Changes to a minibinder against a DUF1059 domain-containing protein

The target was a DUF1059 domain-containing protein, with this sequence: MMLKVNASVKSVMEMKCRDVGFNCDFVVRGDSEQEIMQQAAAHAQRDHGMRPEDITEELKGKIRANIH

The starting minibinder was: PDFRARILKAKEAGALLNAINSMIEDFIAGELSISDAEFNLYLSFEKMGMLYKEIKKRKKGSLEEKLQMKIFGHAQEAYMRLSRLVAERRAALQ

Modelled complex:
Amino acid sequence: MMLKVNASVKSVMEMKCRDVGFNCDFVVRGDSEQEIMQQAAAHAQRDHGMRPEDITEELKGKIRANIH
Amino acid sequence: PDFRARILKAKEAGALLNAINSMIEDFIAGELSISDAEFNLYLSFEKMGMLYKEIKKRKKGSLEEKLQMKIFGHAQEAYMRLSRLVAERRAALQ
């Protein structure tokens, strides 16, 4: 019996850039913490001038704490 | 003119950094004149002073202060890079 994949589960998680200390109205949305983290890191590098080494465990902790 | 507005409106170091990086790209491509780059560097330097003061109003040692100081450092590096490129080209024309 084939496993039926139904991706209709709408677990909309979001992280507001402002909640981690940026003067920015951007909101990161995703289906998992991992997706949020990936998108938040990309946004920070693209729009806030961060380098990969600036995305420390302390910052990741702040991001996780503000996922709603 | 577009860069001038971006510099003046920058509310944090990341916005200024992005404006300076765009100026570097345009300068290398020959799309930003020496004179315009020099004036924009002047505006950027003044803006950096204002942004530094704003960052230091944050709670000392907070994540927000530390992140903004790191990004401010990146903006300083970009400022210095554009400044060197502009000075080198002006010197080459003399």

All structures here, and all gains, losses and ties in binding, were computed rather than measured.

In the first round, the binder changes E12→R/L63→K greatly weakened predicted binding. E12, in a loop, had rested against target F22 and N23 and hydrogen bonded to H48 and the N23 backbone. L63, on helix 4, had lain against target E58, L59 and K62. The variant could not be placed reliably, and the pair alone did not show which change was responsible.

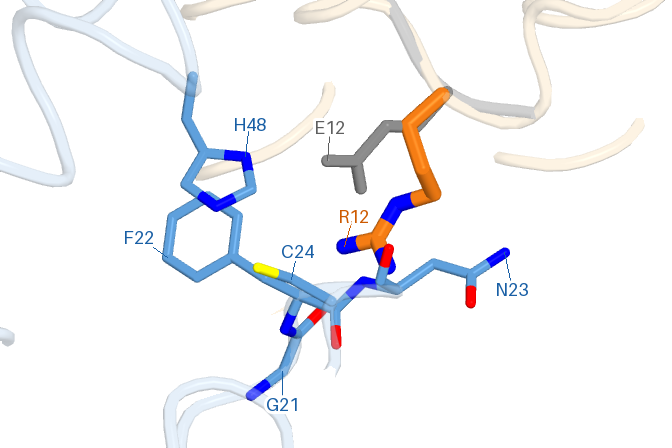
E12→R, overlaid on the earlier pose near target F22, N23 and H48, with the old side chain gray, the new one orange and target residues blue. Each close-up shows one of several predicted models, with close polar atoms joined by dashes; the text counts only contacts that most of the models share.

The binder bearing L63→I was predicted to engage the target less tightly than the starting design. No dependable pose emerged. Isoleucine is just as greasy as leucine but branches closer to the backbone, so shape probably mattered against target E58, L59 and K62.

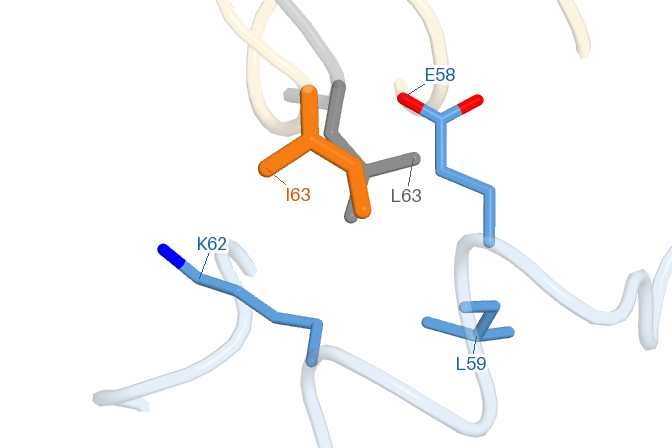
L63→I beside target E58, L59 and K62.

The computed verdict on E12→R alone was sharply reduced binding, again with an uncertain pose. Arginine cannot accept hydrogen bonds as a carboxylate does, and presumably could not replace those to target N23 and H48. The starting design stayed.

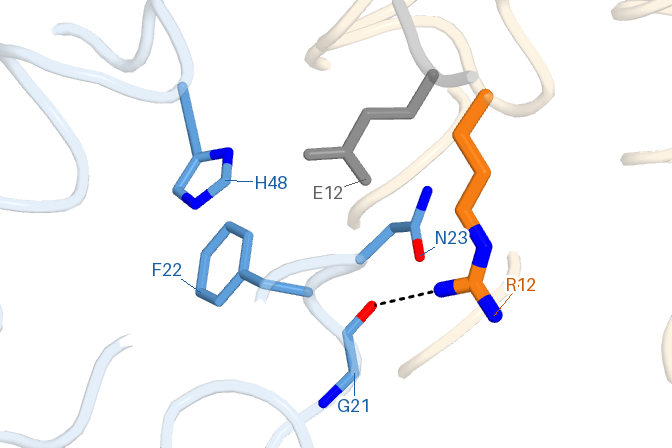
E12→R with target G21, F22, N23 and H48.

For predicted binding, I71→M was beneficial, and it gave the best design so far. On helix 4, isoleucine had touched only target M50, whereas methionine also reached F22 and H48, plausibly because it is longer and unbranched. Elsewhere, the binder's K11 backbone gained a hydrogen bond to target N23, and its Q68 gained one to the backbone of target G21.

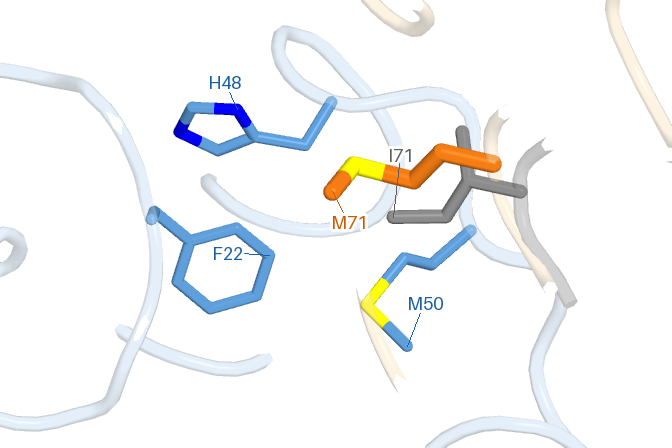
I71→M among target F22, H48 and M50.

On that background, Q68→S severely weakened modelled binding and left the pose unresolved. Serine was probably too short to reach the backbone of target G21 as glutamine had, though without a reliable structure the cause remained open.

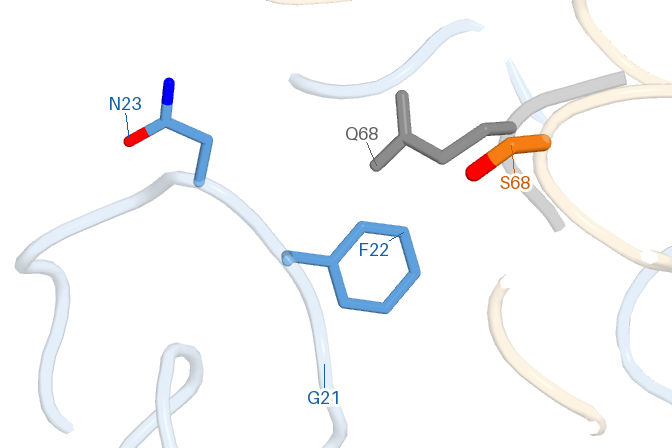
Q68→S near target G21, F22 and N23.

With H74→R, the binder was expected to hold the target about as tightly as the best design so far. The helix 4 histidine had hydrogen bonded to target R51 and D54. Arginine still leaned on R51 and formed a salt bridge with D54, but its positive charge near R51 may have offset that attraction. Other contacts also shifted, including loss of the binder Q68 hydrogen bond, which thus seemed dispensable. Histidine was retained.

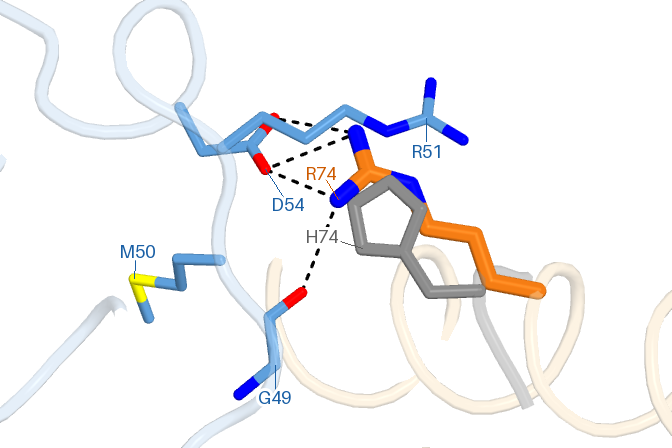
H74→R alongside target G49, M50, R51 and D54.

For L63→E, the prediction was much poorer binding, with no settled placement. A carboxylate in place of leucine would face the hydrocarbon of target L59 and the like charge of E58, either of which could have been costly.

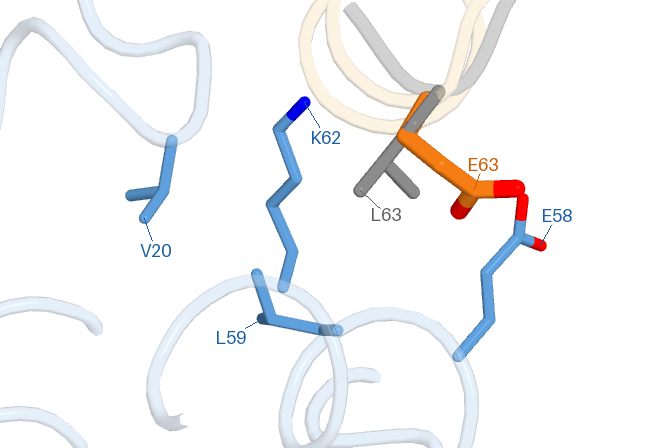
L63→E, superimposed on the earlier pose, with target V20, E58, L59 and K62.

E64→M was favorable for computed binding and was carried forward with M71. This helix 4 glutamate had contacted only target G21, while methionine covered F22 as well, suggesting that an uncharged chain better suited the aromatic neighborhood. Among the accompanying shifts, binder R58 replaced Q68 in bonding to the target G21 backbone, and binder K66 lost its salt bridge to target E58.

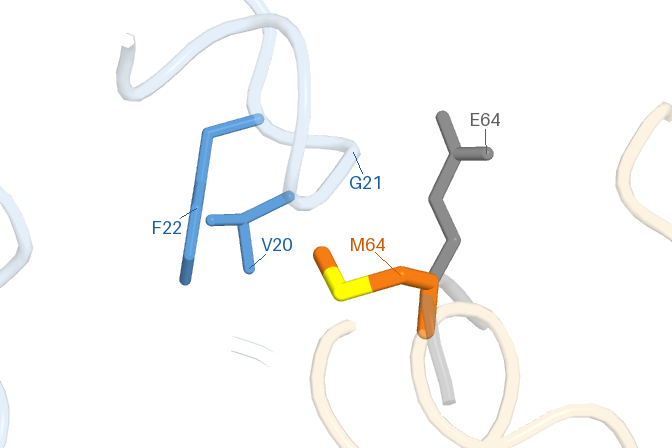
E64→M next to target V20, G21 and F22.

K70→Y weakened predicted binding by a wide margin. The lysine, on helix 4, had formed a salt bridge with target D54. Tyrosine lay against D54 and hydrogen bonded to it and to target R51, while binder H74 lost its packing against R51. The new neutral bonds apparently did not make up for the charge pair and the disturbed neighbor.

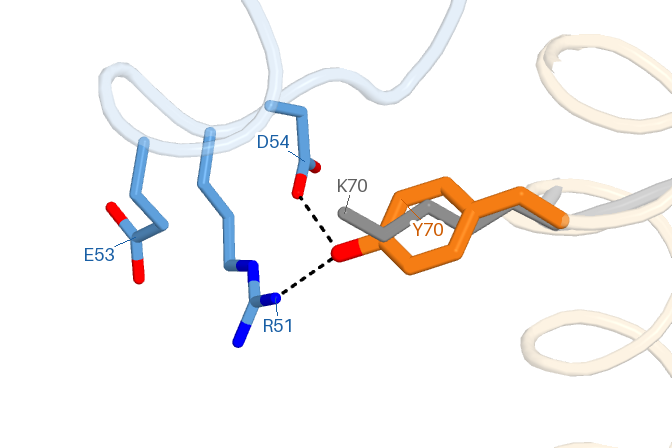
K70→Y with target R51, E53 and D54.

The binder carrying the loop changes K11→S/G61→H was modelled as engaging less tightly than the best design so far. Serine kept lysine's contact with target N23 and added a hydrogen bond to its backbone, and binder position 61 made no lasting contact before or after. The contacts did not explain the loss, and neither change was tested alone.

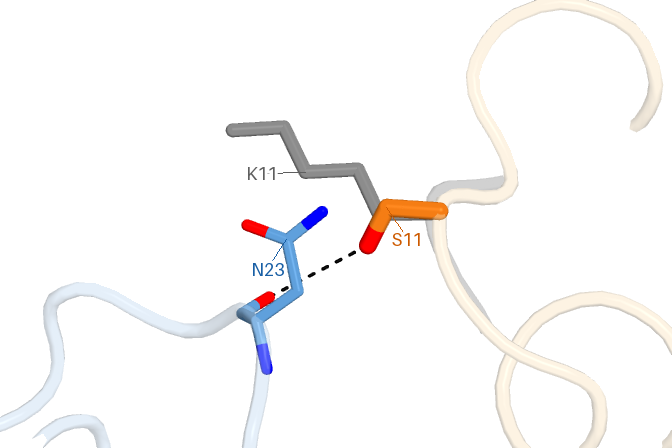
K11→S beside target N23.

The verdict on E12→K was a steep fall in predicted binding, without a trustworthy pose. Like arginine, lysine put a positive hydrogen bond donor where glutamate had offered acceptors to target H48 and the N23 backbone, probably the same mismatch.

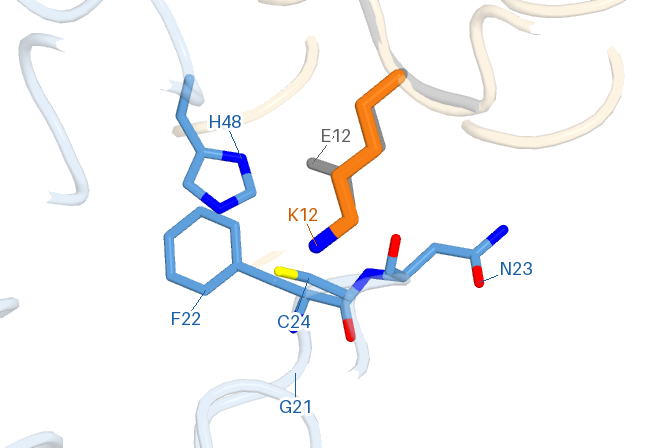
E12→K, overlaid on the earlier pose, near target F22, N23 and H48.

For modelled binding, E12→T was highly detrimental. Threonine still touched target N23, but lost F22 and both hydrogen bonds. Avoiding a positive charge was therefore not enough, and the site seemed to need glutamate's reach, its carboxylate or both.

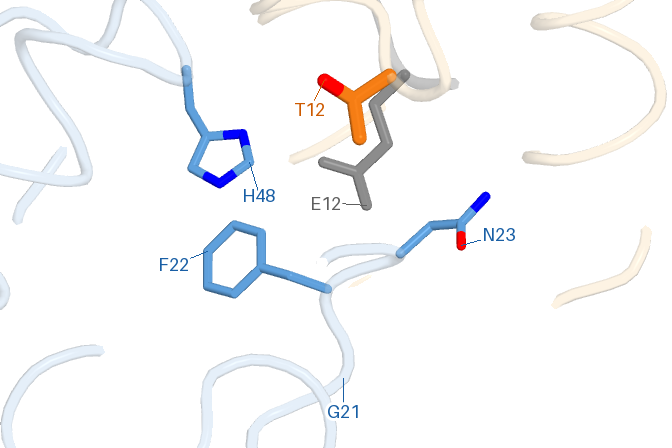
E12→T facing target G21, F22, N23 and H48.

L63→N greatly reduced computed binding. Asparagine stayed against target E58 and hydrogen bonded to it, but gave up L59 and K62. Together with the isoleucine and glutamate results, this suggested that leucine's value lay in a well-shaped nonpolar contact across that target helix.

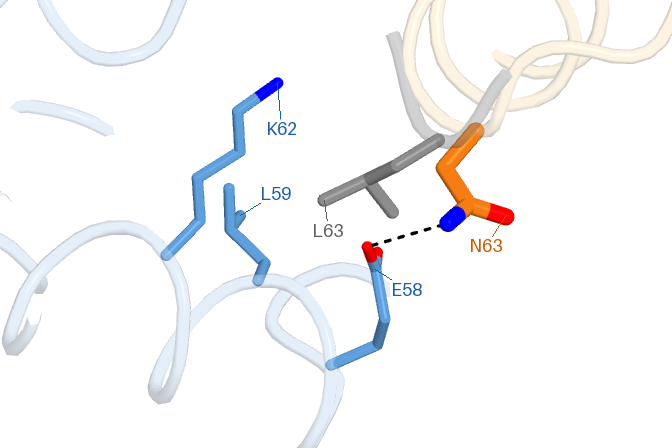
L63→N with target E58, L59 and K62.

The binder bearing G14→N was predicted to engage far less tightly than the best design so far, and its position on the target was uncertain. The helix 2 glycine had only grazed target H48 and G49. Its likely contribution was to leave room for that target loop, which asparagine would have crowded.

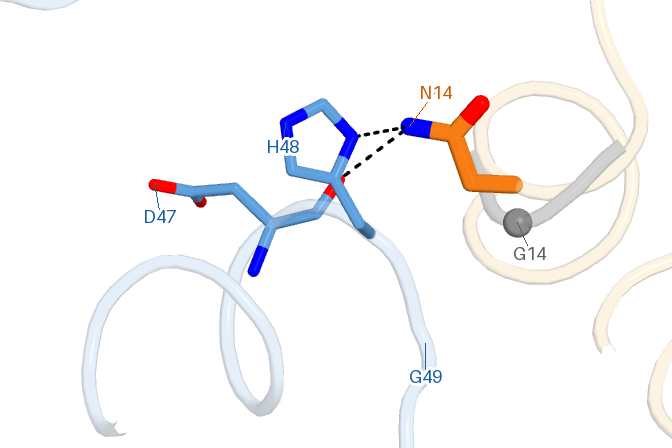
G14→N near target D47, H48 and G49.

The computed verdict on M71→L was essentially unchanged binding, and methionine stayed. By this stage methionine touched target G49, M50 and D54, and leucine kept only M50. Since isoleucine had also contacted only M50, methionine's earlier advantage may have owed less to its reach than to the absence of a branch next to the backbone.

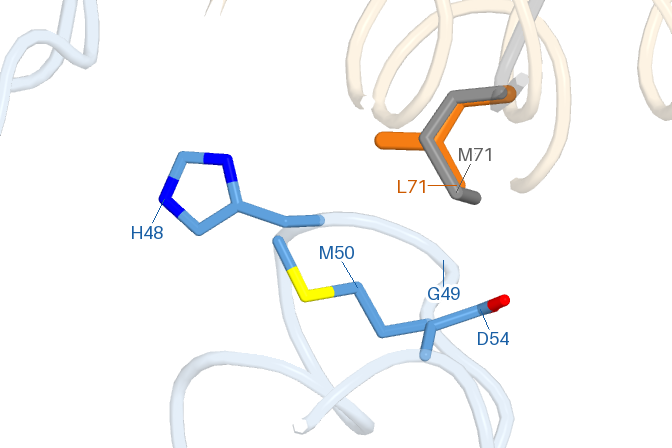
M71→L among target H48, G49, M50 and D54.

For predicted binding, K66→R was beneficial, and it joined M64 and M71 in the best design so far. The helix 4 lysine had been left just brushing target E58, and arginine restored the salt bridge. Its longer reach and broad guanidinium group probably made that carboxylate easier to engage.

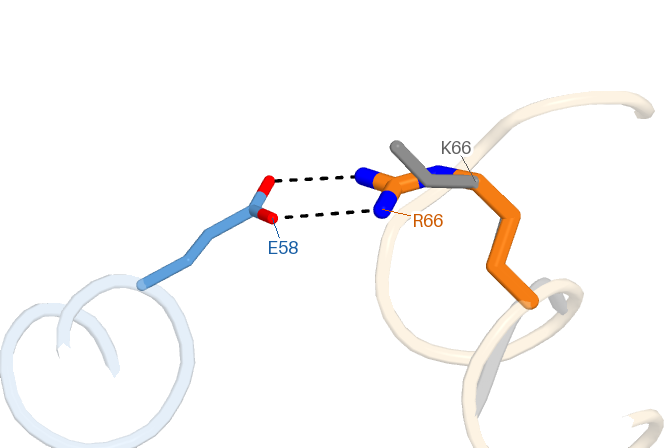
K66→R opposite target E58.

L67→I/H74→R improved modelled binding, and both changes were kept. At binder position 67 on helix 4, isoleucine held on to target M50 and L59 but let go of F22. Histidine 74 had hydrogen bonded to target D54, whereas arginine made a salt bridge there, bonded to the target G49 backbone and lay against R51 despite their like charges. Binder M64 also gained target V20, and binder M71 lost D54. Because H74→R had been neutral on an earlier background and L67→I was never tried alone, the gain could be assigned only to the pair.

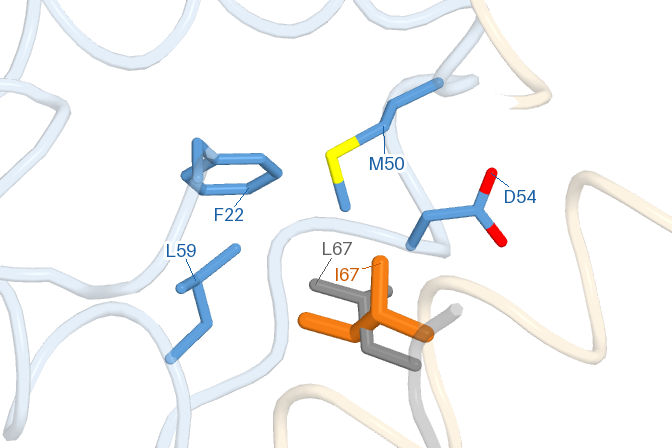
L67→I with target F22, M50, D54 and L59.

With M64→H, the binder was expected to grip far less tightly than the best design so far. Histidine kept target G21 and F22 and hydrogen bonded to the G21 backbone, but lost V20, while binder I67 picked up F22. A rigid ring may have fitted this target loop less well than a flexible chain.

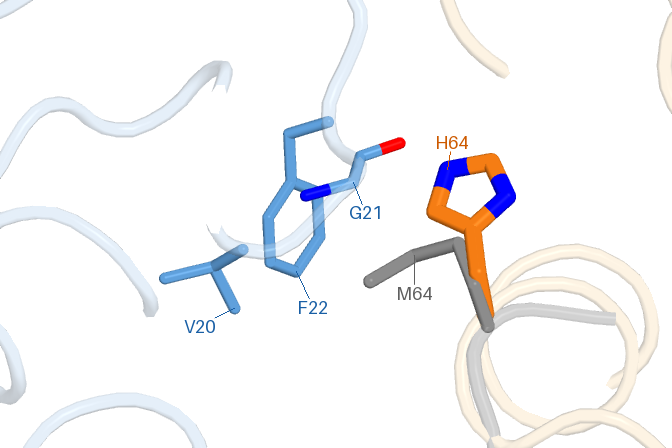
M64→H beside target V20, G21 and F22.

The verdict on M64→Q was about the same predicted binding, so methionine remained. Glutamine also lay on target G21 and F22, trading the packing against V20 for a hydrogen bond to its backbone, and binder I67 again reached F22. Set against glutamate and histidine, this suggested that a long, flexible, uncharged chain mattered more than hydrophobicity.

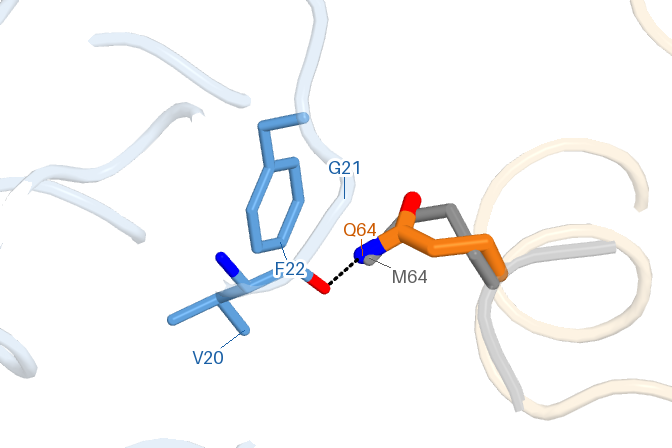
M64→Q with target V20, G21 and F22.

The best design overall carried E64→M/K66→R/L67→I/I71→M/H74→R. It was predicted to bind far better than the start, with a confidently modelled interface, and its sequence was: PDFRARILKAKEAGALLNAINSMIEDFIAGELSISDAEFNLYLSFEKMGMLYKEIKKRKKGSLMERIQMKMFGRAQEAYMRLSRLVAERRAALQ

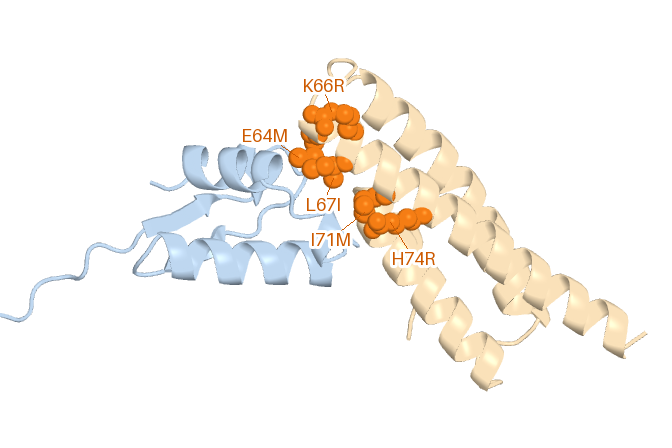
The whole final complex, with the target pale blue, the binder pale orange and side chains that differ from the start as orange spheres.

The predictions favored a binder with glutamate at 12, bonding to target H48 and the N23 backbone, and glycine at 14 beside target H48 and G49. Along binder helix 4, they favored leucine at 63 against target E58, L59 and K62, and methionine or glutamine at 64 over target V20 to F22. Target M50 was best covered by nonpolar binder side chains, with methionine or leucine at 71 and isoleucine at 67, the latter supported only together with R74. Glutamine at 68 was preferred to serine, although it made no steady contact in the final model. Around this core, the target's acids were matched by positive binder residues, with R66 pairing with E58, and K70 and R74 with D54.

The predictions argued against a positive or short side chain at binder position 12, asparagine at 14, a polar or beta-branched residue at 63, histidine at 64 and tyrosine at 70. At 63, 64 and 70, variants with new hydrogen bonds still fared far worse, so such a bond was a poor reason to give up a well-fitted side chain or a salt bridge.